An aspartate in a surface loop gives this site its character, placing a negative charge beside an exposed β-strand lined with alanine, valine and leucine. The target is a flavin reductase family protein from Hyphomicrobiales, and its partner is an 82-residue minibinder. All structures and binding effects here are computed and would need confirming by experiment.

Target sequence: MSSRRPARTDRKVRRGQTGGDANVTGKDEQRAWPAVGEFEFKAAIRQVASAVFVLTARSGEKVSGLTATSLCSVSSEPPLVLVSVNSQATVERLVSESGAFAVNFLSEDQHRIGRLFTGTEFTSRERFAEGVWEKLVTGAPILDAAMATFDCVVESTFVHGSHTIFFGRVVAALSLDQECLIYRDGSFRRLAPVI

Starting binder sequence: GWTIKAEVKDGKLIMRLESDRDVEDEDDRPRIHITIRPGEEKGEIIPLLVVRMRGKFTEADRKVAREARKAARKLFEKIFLN

Computed backbone of the complex, before any changes:
Amino acid sequence: MSSRRPARTDRKVRRGQTGGDANVTGKDEQRAWPAVGEFEFKAAIRQVASAVFVLTARSGEKVSGLTATSLCSVSSEPPLVLVSVNSQATVERLVSESGAFAVNFLSEDQHRIGRLFTGTEFTSRERFAEGVWEKLVTGAPILDAAMATFDCVVESTFVHGSHTIFFGRVVAALSLDQECLIYRDGSFRRLAPVI
Amino acid sequence: GWTIKAEVKDGKLIMRLESDRDVEDEDDRPRIHITIRPGEEKGEIIPLLVVRMRGKFTEADRKVAREARKAARKLFEKIFLN
């Protein structure tokens, strides 16, 4: 006789359950959760406004950079950040080889630099010809007049999916009292005060 | 000009620069604060550098800031590495 097995869907996830760590549920394999489609995810994430930075690295005479918005401040003591970068990007290889990177948050008047380091249209020579680039502690390229810069030594690395996450210990930090460049929904923007 | 003050305090080199030019708003006066202290990485001494720049900087002011960082780095090396 037919018996209906209840399908275990997790639309009503039992979030308030206090169970300590994940090992508490180890006898039951973790449920395979479906995910939203890539298109729907991208449409939603585009609405999130983010500060724009150029991730830079050097390995020997080679330099590379990539415009991104994927920084997280992990800890203040020790001073740690993380960045997420496509594993196929040239800059990812240079960070892996050198063990160092810099995060150069752009000021709003540096939007041209933000465009130059997006995509694959321009060579490194063309990209680094715009702006003034120097070194601080690690040798990674540092952009003059950036709103904020973090010069980092890689502490650990995590690869997941198409991306590499680098955890960086901040060995130098620069800041300039300037308005930051924002990216939202396909365009560069500036902040405005609420009041 | 610039007014420059430097000191070693609590194991740090501290350098402060303030532009002398007239400004209408004191919040716009270029000010540079540089701190360098020794850190260690795998047996080597690493300069841990913090630079804070406040005010409105011209290209000439940014050049001063770059030169100040270099001078501070050299002074750090004399004090903490030899």
């Amino acid at each position: 006789m037919s018996s209906r097995r209840p399908a275990r869907t997790d639309r009503k996830v039992r979030r308030g359950q206090t169970g300590g760590d994940a090992n508490v549920t180890g006898k039951d394999e973790q449920r395979a959760w479906p995910a939203v489609g890539e298109f729907e995810f991208k449409a939603a994430i585009r609405q999130v406004a983010s500060a724009v930075f150029v991730l830079t690295a050097r390995s020997g005479e080679k330099v590379s950079g990539l415009t991104a918005t994927s920084l997280c401040s992990v800890s203040s003591e020790p001073p740690l950040v993380l960045v997420s970068v496509n594993s196929q990007a040239t800059v990812e290889r240079l960070v892996s080889e050198s063990g160092a990177f810099a995060v150069n948050f752009l000021s709003e008047d540096q939007h041209r630099i933000g465009r130059l380091f997006t995509g694959t249209e321009f060579t490194s020579r063309e990209r680094f010809a715009e702006g003034v680039w120097e070194k601080l502690v690690t040798g990674a390229p540092i952009l003059d007049a950036a709103m904020a810069t973090f010069d980092c030594v890689v502490e650990s690395t995590f690869v997941h999916g198409s991306h590499t996450i680098f955890f960086g210990r901040v060995v130098a930090a620069l800041s300039l009292d300037q308005e930051c460049l924002i990216y939202r929904d396909g365009s560069f923007r500036r902040l405005a005060p609420v009041i | 000009g610039w007014t420059i003050k430097a000191e070693v305090k609590d194991g740090k080199l501290i350098m402060r620069l303030e532009s002398d030019r007239d400004v209408e708003d004191e919040d716009d006066r270029p000010r540079i604060h540089i701190t360098i202290r020794p850190g260690e990485e795998k047996g080597e001494i690493i300069p841990l550098l913090v630079v804070r720049m406040r005010g409105k900087f011209t290209e000439a002011d940014r050049k001063v800031a770059r030169e100040a960082r270099k001078a501070a780095r050299k002074l750090f090396e004399k004090i903490f590495l030899n």

The binder's fourth strand pairs with the exposed strand: its L49, V51 and M53 form backbone hydrogen bonds with target V171, A173, S175 and D177. Nonpolar contacts flank this seam, with binder P47 against target V137, L48 against V171, L49 against L136 and A172, V51 against L174, and M53 and F57 against L176.

From the binder's helix, R62 and R66 form salt bridges with the loop aspartate, D144. R66 and R69 pair with target E134, and R73 hydrogen-bonds to the backbone of target L136. Each variant is built on the running best, initially this design.

## E40D/R69G/R73K

The predicted annotation for E40D/R69G/R73K is strongly affinity-reducing. Glycine removes the helix's salt bridge from R69 to target E134, along with its contacts with L136 and L174, and binder V51 also loses L174. K73 keeps the backbone hydrogen bond, while position 40 is peripheral throughout. R69G, which may also loosen the helix, is the likeliest cause, though it is not tested alone.

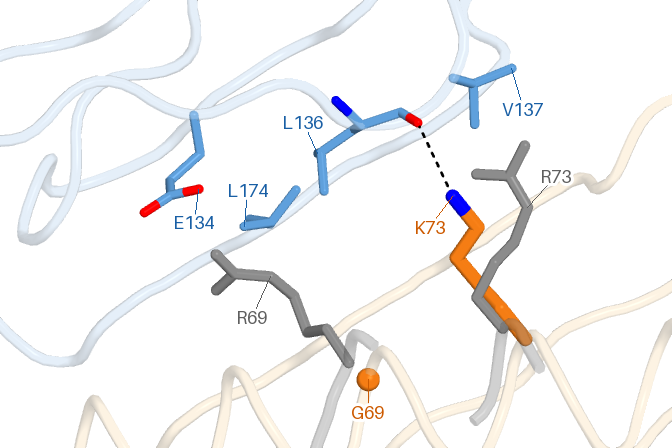
R69G and R73K near target E134, L136, V137 and L174, with old side chains gray, new ones orange and target residues blue. Each close-up shows one of several predicted models, with close polar atoms joined by dashes; a bond that most other predictions lack is treated as absent in the text.

## E40R/K42N

Scoring E40R/K42N suggests essentially unchanged binding in the model. E40, on the binder's third strand, only grazes target R169, and its replacement finds no lasting partner. Neither lysine nor asparagine at loop position 42 engages the target. The starting design stays.

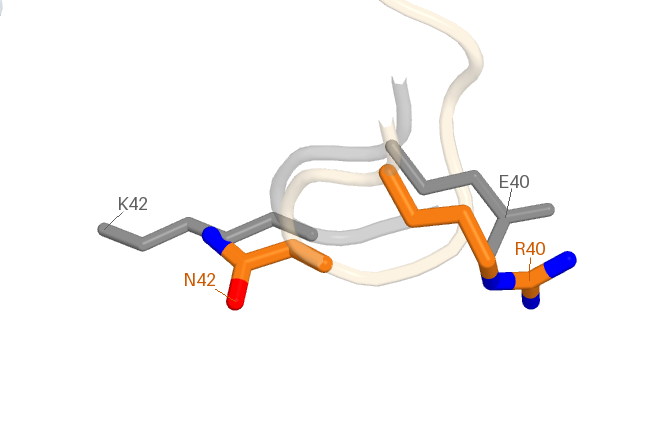
K42N and E40R, with no target residue near enough to draw.

## E41L/M53Q/R62H

In terms of predicted binding, E41L/M53Q/R62H is an improvement, and it becomes the running best. Binder position 41 trades a salt bridge with target R169 for a light touch on V153. Q53 retains the strand pairing and the contact with target L176. H62 gives up D144 and lies against target A145 and L176.

Elsewhere, binder I46 gains target V171, R69 gains a salt bridge to D144 while leaving L136, and R66 loses its bridge to E134. Broader nonpolar contact, with D144 still paired, may explain the gain, but no single mutation can be credited.

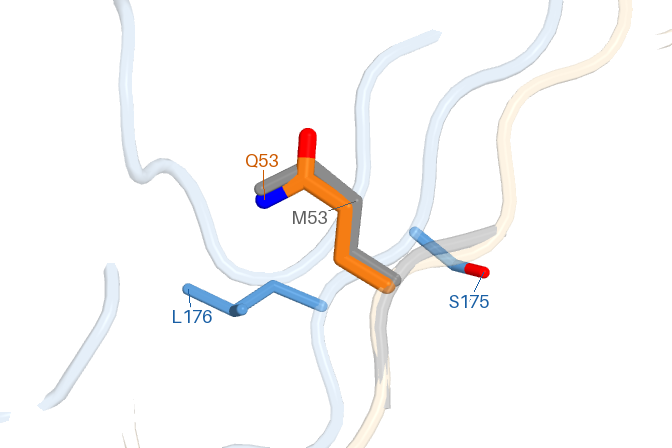
M53Q beside target S175 and L176.

## R52Q

In the R52Q variant, the modelled interaction is preserved, and the mutation is not kept. Although it sits on the binder's pairing strand, either side chain only brushes target S175. Strand side chains alternate in direction, so position 52 probably faces away from the surface its neighbours cover.

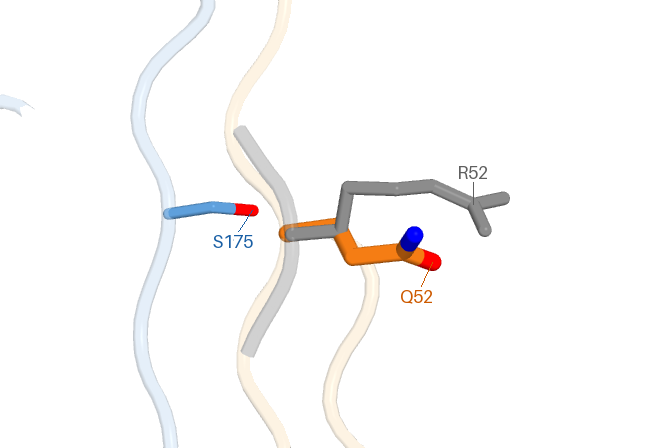
R52Q beside target S175.

## K63A

K63A is annotated as affinity-neutral in the prediction. This position on the binder's helix has no persistent target contact as lysine or alanine, and both residues suit a helix. The running best keeps K63.

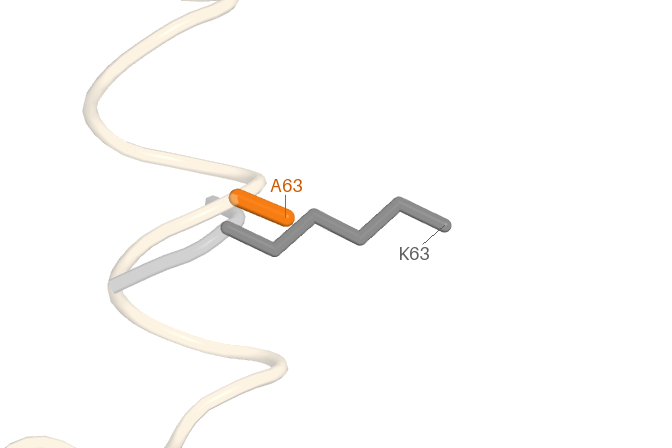
K63A, with no target residue within drawing range.

## P47V/L49M/V51T

Scoring P47V/L49M/V51T predicts much poorer binding. The binder's strand slips by two residues: V47 takes over the hydrogen bonds to target V171 and A173, M49 moves to A173, S175 and L174, and T51 moves to S175 and L176. Binder R66 gains contact with target E134. Proline lacks a backbone NH, so replacing it may permit this alternative pairing, although the other mutations could be needed to drive the shift.

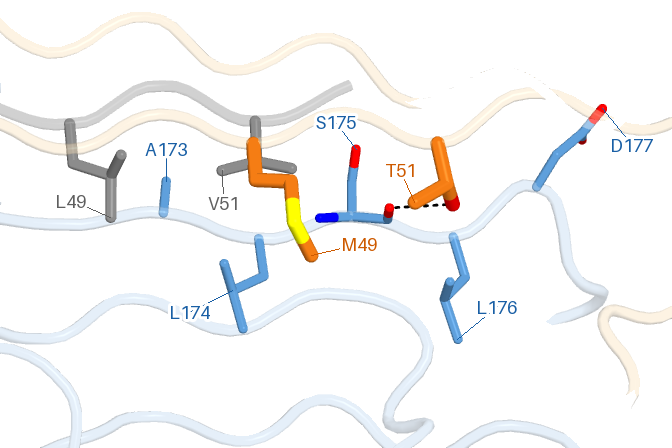
L49M and V51T along target A173 to D177, with the old binder laid onto the new pose.

## L49Y/R54E

For computed binding, L49Y/R54E is neither a gain nor a loss, and neither mutation is retained. Tyrosine preserves leucine's strand hydrogen bonds and contacts with target L136 and A172, and also reaches V137. There appears to be room for a ring here, without evident reward. Binder position 54 only skims target D177, whichever charge it bears.

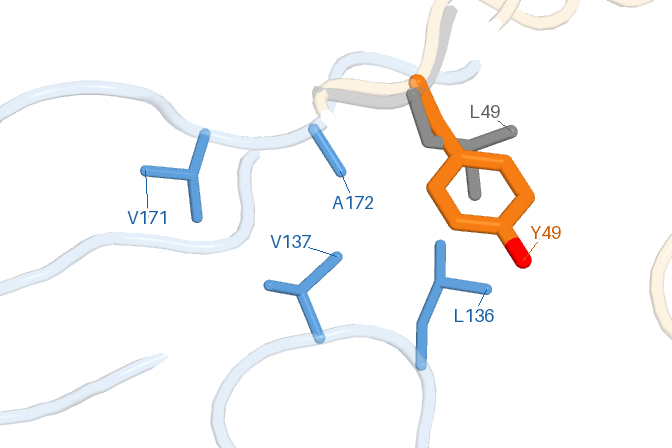
L49Y among target L136, V137, V171 and A172.

## K5E/R52E

In the K5E/R52E variant, the predicted interaction is strengthened, and both mutations are carried forward. Position 5, on the binder's first strand, has no stable target contact, and E52 is as marginal to target S175 as arginine is. Binder R73 adds a hydrogen bond to the backbone of target K135. The mutated residues' contacts do not explain the gain; a change in overall charge or in the binder's own fold might.

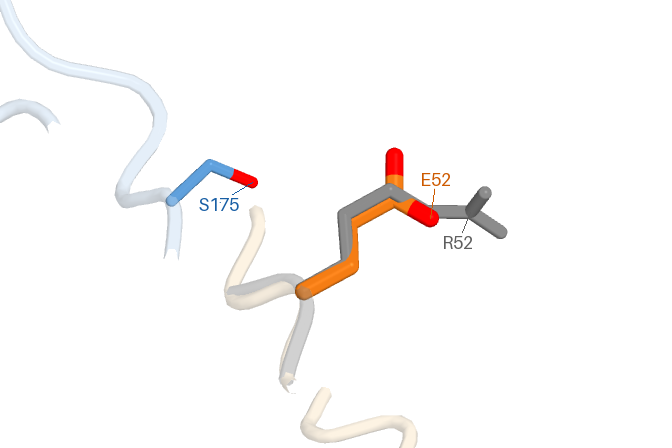
R52E next to target S175.

## Q53H

The computed annotation for Q53H is affinity-neutral. Histidine keeps the backbone pairing with target S175 and D177, still rests on L176, and adds a hydrogen bond to the S175 backbone. That bond may do little more than replace one to water. Glutamine stays in the binder.

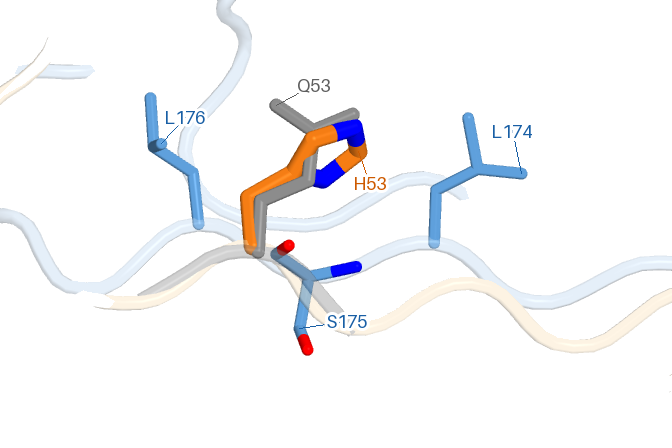
Q53H with target L174, S175 and L176.

## I46L/Q53R

Scoring I46L/Q53R points to poorer predicted binding. R53 adds hydrogen bonds to the backbones of target D144 and S175, and the binder's helix gains contacts with E134 and L136. At the strand's other end, however, L46 leaves target V171 and scarcely reaches V137, binder P47 loses V137, and L49 loses L136 and A172. This loosened nonpolar cluster plausibly outweighs the gains, though either mutation could be responsible.

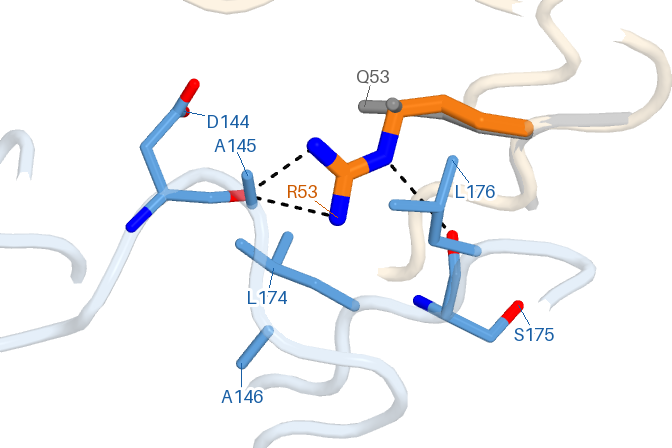
Q53R near target D144 to A146 and L174 to L176.

## P47I/L48A/F57M

In terms of expected binding, P47I/L48A/F57M is a large step backward. I47 still meets target V137, but the short A48 hardly reaches V171, and M57 in the binder's loop largely loses phenylalanine's contact with L176. Binder I46 and R69 also release target V137 and L174, respectively. Poorer coverage of the nonpolar surface is the probable cost, despite new contacts such as binder L41 with target R169.

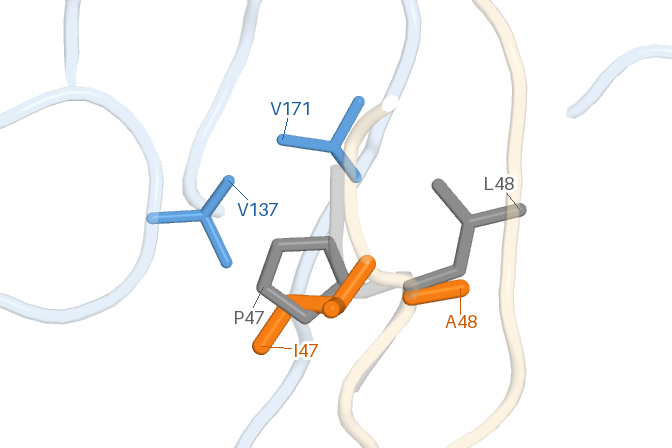
P47I and L48A beside target V137 and V171.

## L48N/L49I/R69I

In the L48N/L49I/R69I variant, the computed interaction is weakened. Polar N48 makes little contact with target V171, while I49 keeps the strand pairing but exchanges A172 for V137. On the binder's helix, I69 cannot form arginine's salt bridges with target E134 and D144 and only grazes L174, although R66 picks up E134. Positions 48 and 69 both figure in earlier losses, but their shares cannot be separated.

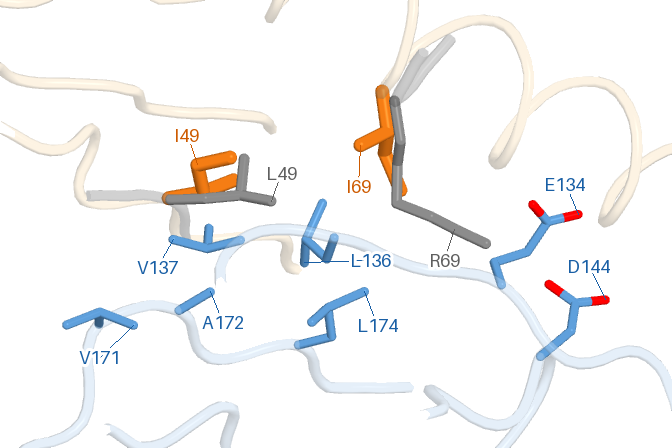
L49I and R69I with target residues including E134, L136, D144, A172 and L174.

## E52Q/R54H/R66E

E52Q/R54H/R66E is annotated as strongly affinity-reducing by prediction. No reliable bound arrangement emerges, so the new contacts are unknown. In the running best, binder positions 52 and 54 are peripheral, whereas R66 lies against target V132 and forms a salt bridge with D144. Repulsion between glutamate and that aspartate is a reasonable but unproven explanation.

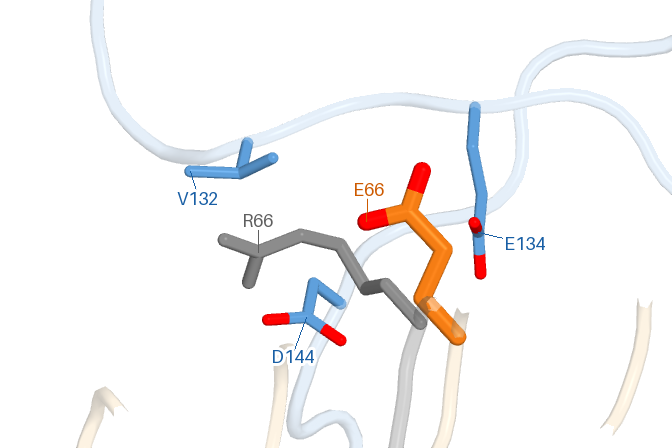
R66E with target V132, E134 and D144.

## I46W/V51W/R73D

Scoring I46W/V51W/R73D suggests far poorer binding, and the model cannot place the binder with confidence. In the running best, I46 contacts target V137 and V171, V51 sits against L174, and R73 bonds to the backbone of K135 and L136. Bulky tryptophans may obstruct strand pairing, and aspartate cannot donate arginine's hydrogen bonds, but the cause remains uncertain.

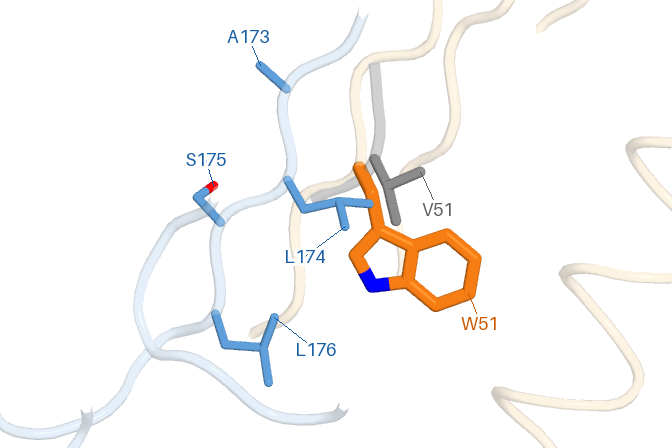
V51W beside target A173 to L176.

## I46V/V51L

For predicted binding, I46V/V51L is a large setback. The shorter V46 loses target V137 and V171. L51 keeps its hydrogen bonds and its contact with target L174, yet binder F57 leaves L176 and R69 leaves L174. Leucine's extra length may push these neighbours away. New salt bridges from binder R66 and K70 to target E134 apparently do not compensate.

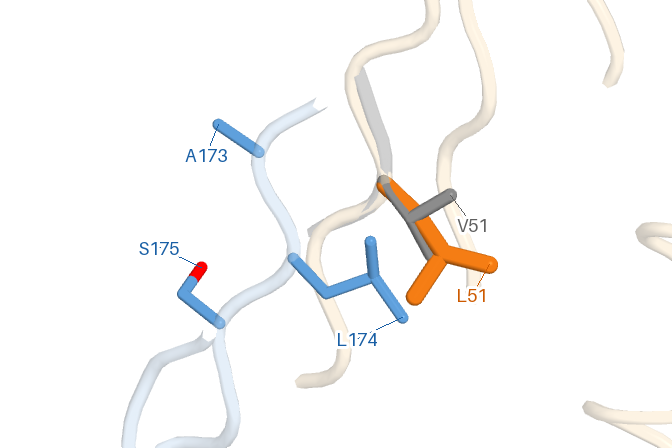
V51L with target A173, L174 and S175.

## R73L

In the R73L variant, the modelled interaction is strengthened, making it the running best. Leucine on the binder's helix stays against target L136 but forfeits the hydrogen bonds to the K135 and L136 backbone, and binder I46 loses target V137. Since no contact is gained, the reason must be inferred: leucine may cover L136 without the cost of immobilizing and partly dehydrating a long, charged side chain.

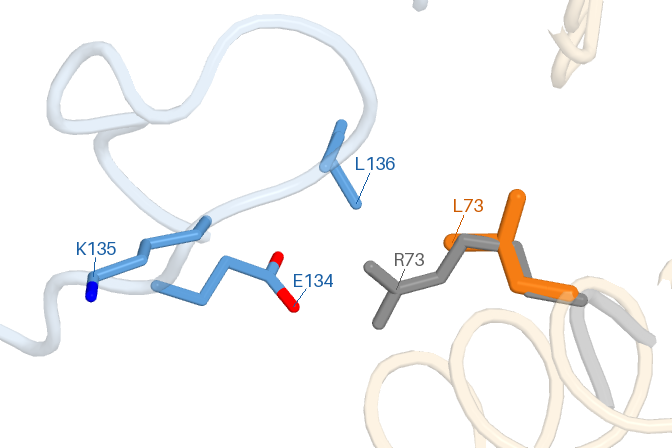
R73L near target E134, K135 and L136.

## R66K

The predicted annotation for R66K is affinity-reducing. Lysine preserves the charge on the binder's helix but loses the contact with target V132 and the salt bridge to D144, settling against E134 instead. Arginine's longer reach and flat guanidinium group, well matched to a carboxylate, appear to matter beyond charge alone.

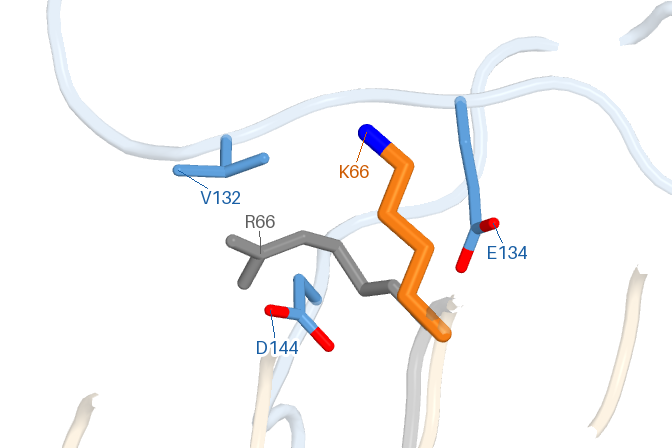
R66K among target V132, E134 and D144.

## The resulting design

The best design overall is the R73L variant, which carries K5E/E41L/R52E/M53Q/R62H/R73L relative to the start. It is predicted to bind far better than the starting design, with a confidently modelled interface.

Final binder sequence: GWTIEAEVKDGKLIMRLESDRDVEDEDDRPRIHITIRPGELKGEIIPLLVVEQRGKFTEADHKVAREARKAALKLFEKIFLN

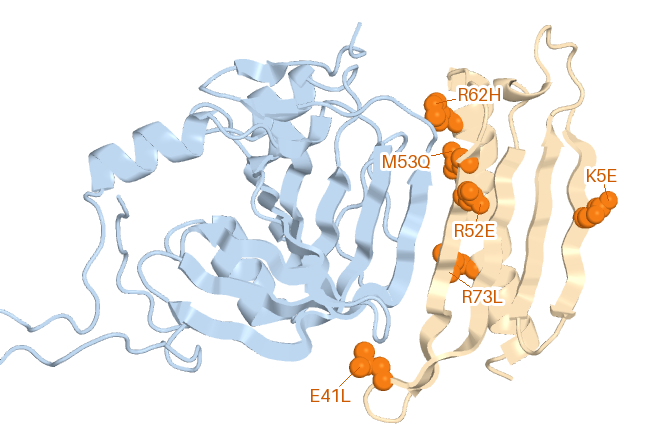
The whole final complex, with the target pale blue, the binder pale orange and side chains that differ from the start as orange spheres.

## What the target wants

The predictions favor a binder strand paired with target V171 to D177 through positions 49, 51 and 53, with closely fitted nonpolar side chains alongside. Binder I46 and L48 cover target V171, P47 meets V137, L49 meets L136 and A172, and a compact V51 sits against L174. Binder F57 and H62 gather around target L176, and L41 reaches V153. Position 49 tolerates tyrosine, and position 53 accepts glutamine or histidine.

On the binder's helix, the predictions favor arginine at 66 for target D144, arginine at 69 for E134 and D144, and leucine at 73 for L136. Single mutations support the choices at 66 and 73, whereas most other preferences, including the glutamates at 5 and 52, rest on combined changes. The patterns to avoid are those that accompany weaker predicted binding: a shifted strand register, a larger residue at 51, reduced nonpolar contact at 46, 48 or 57, and loss of arginine at 66 or 69, with even lysine falling short at 66.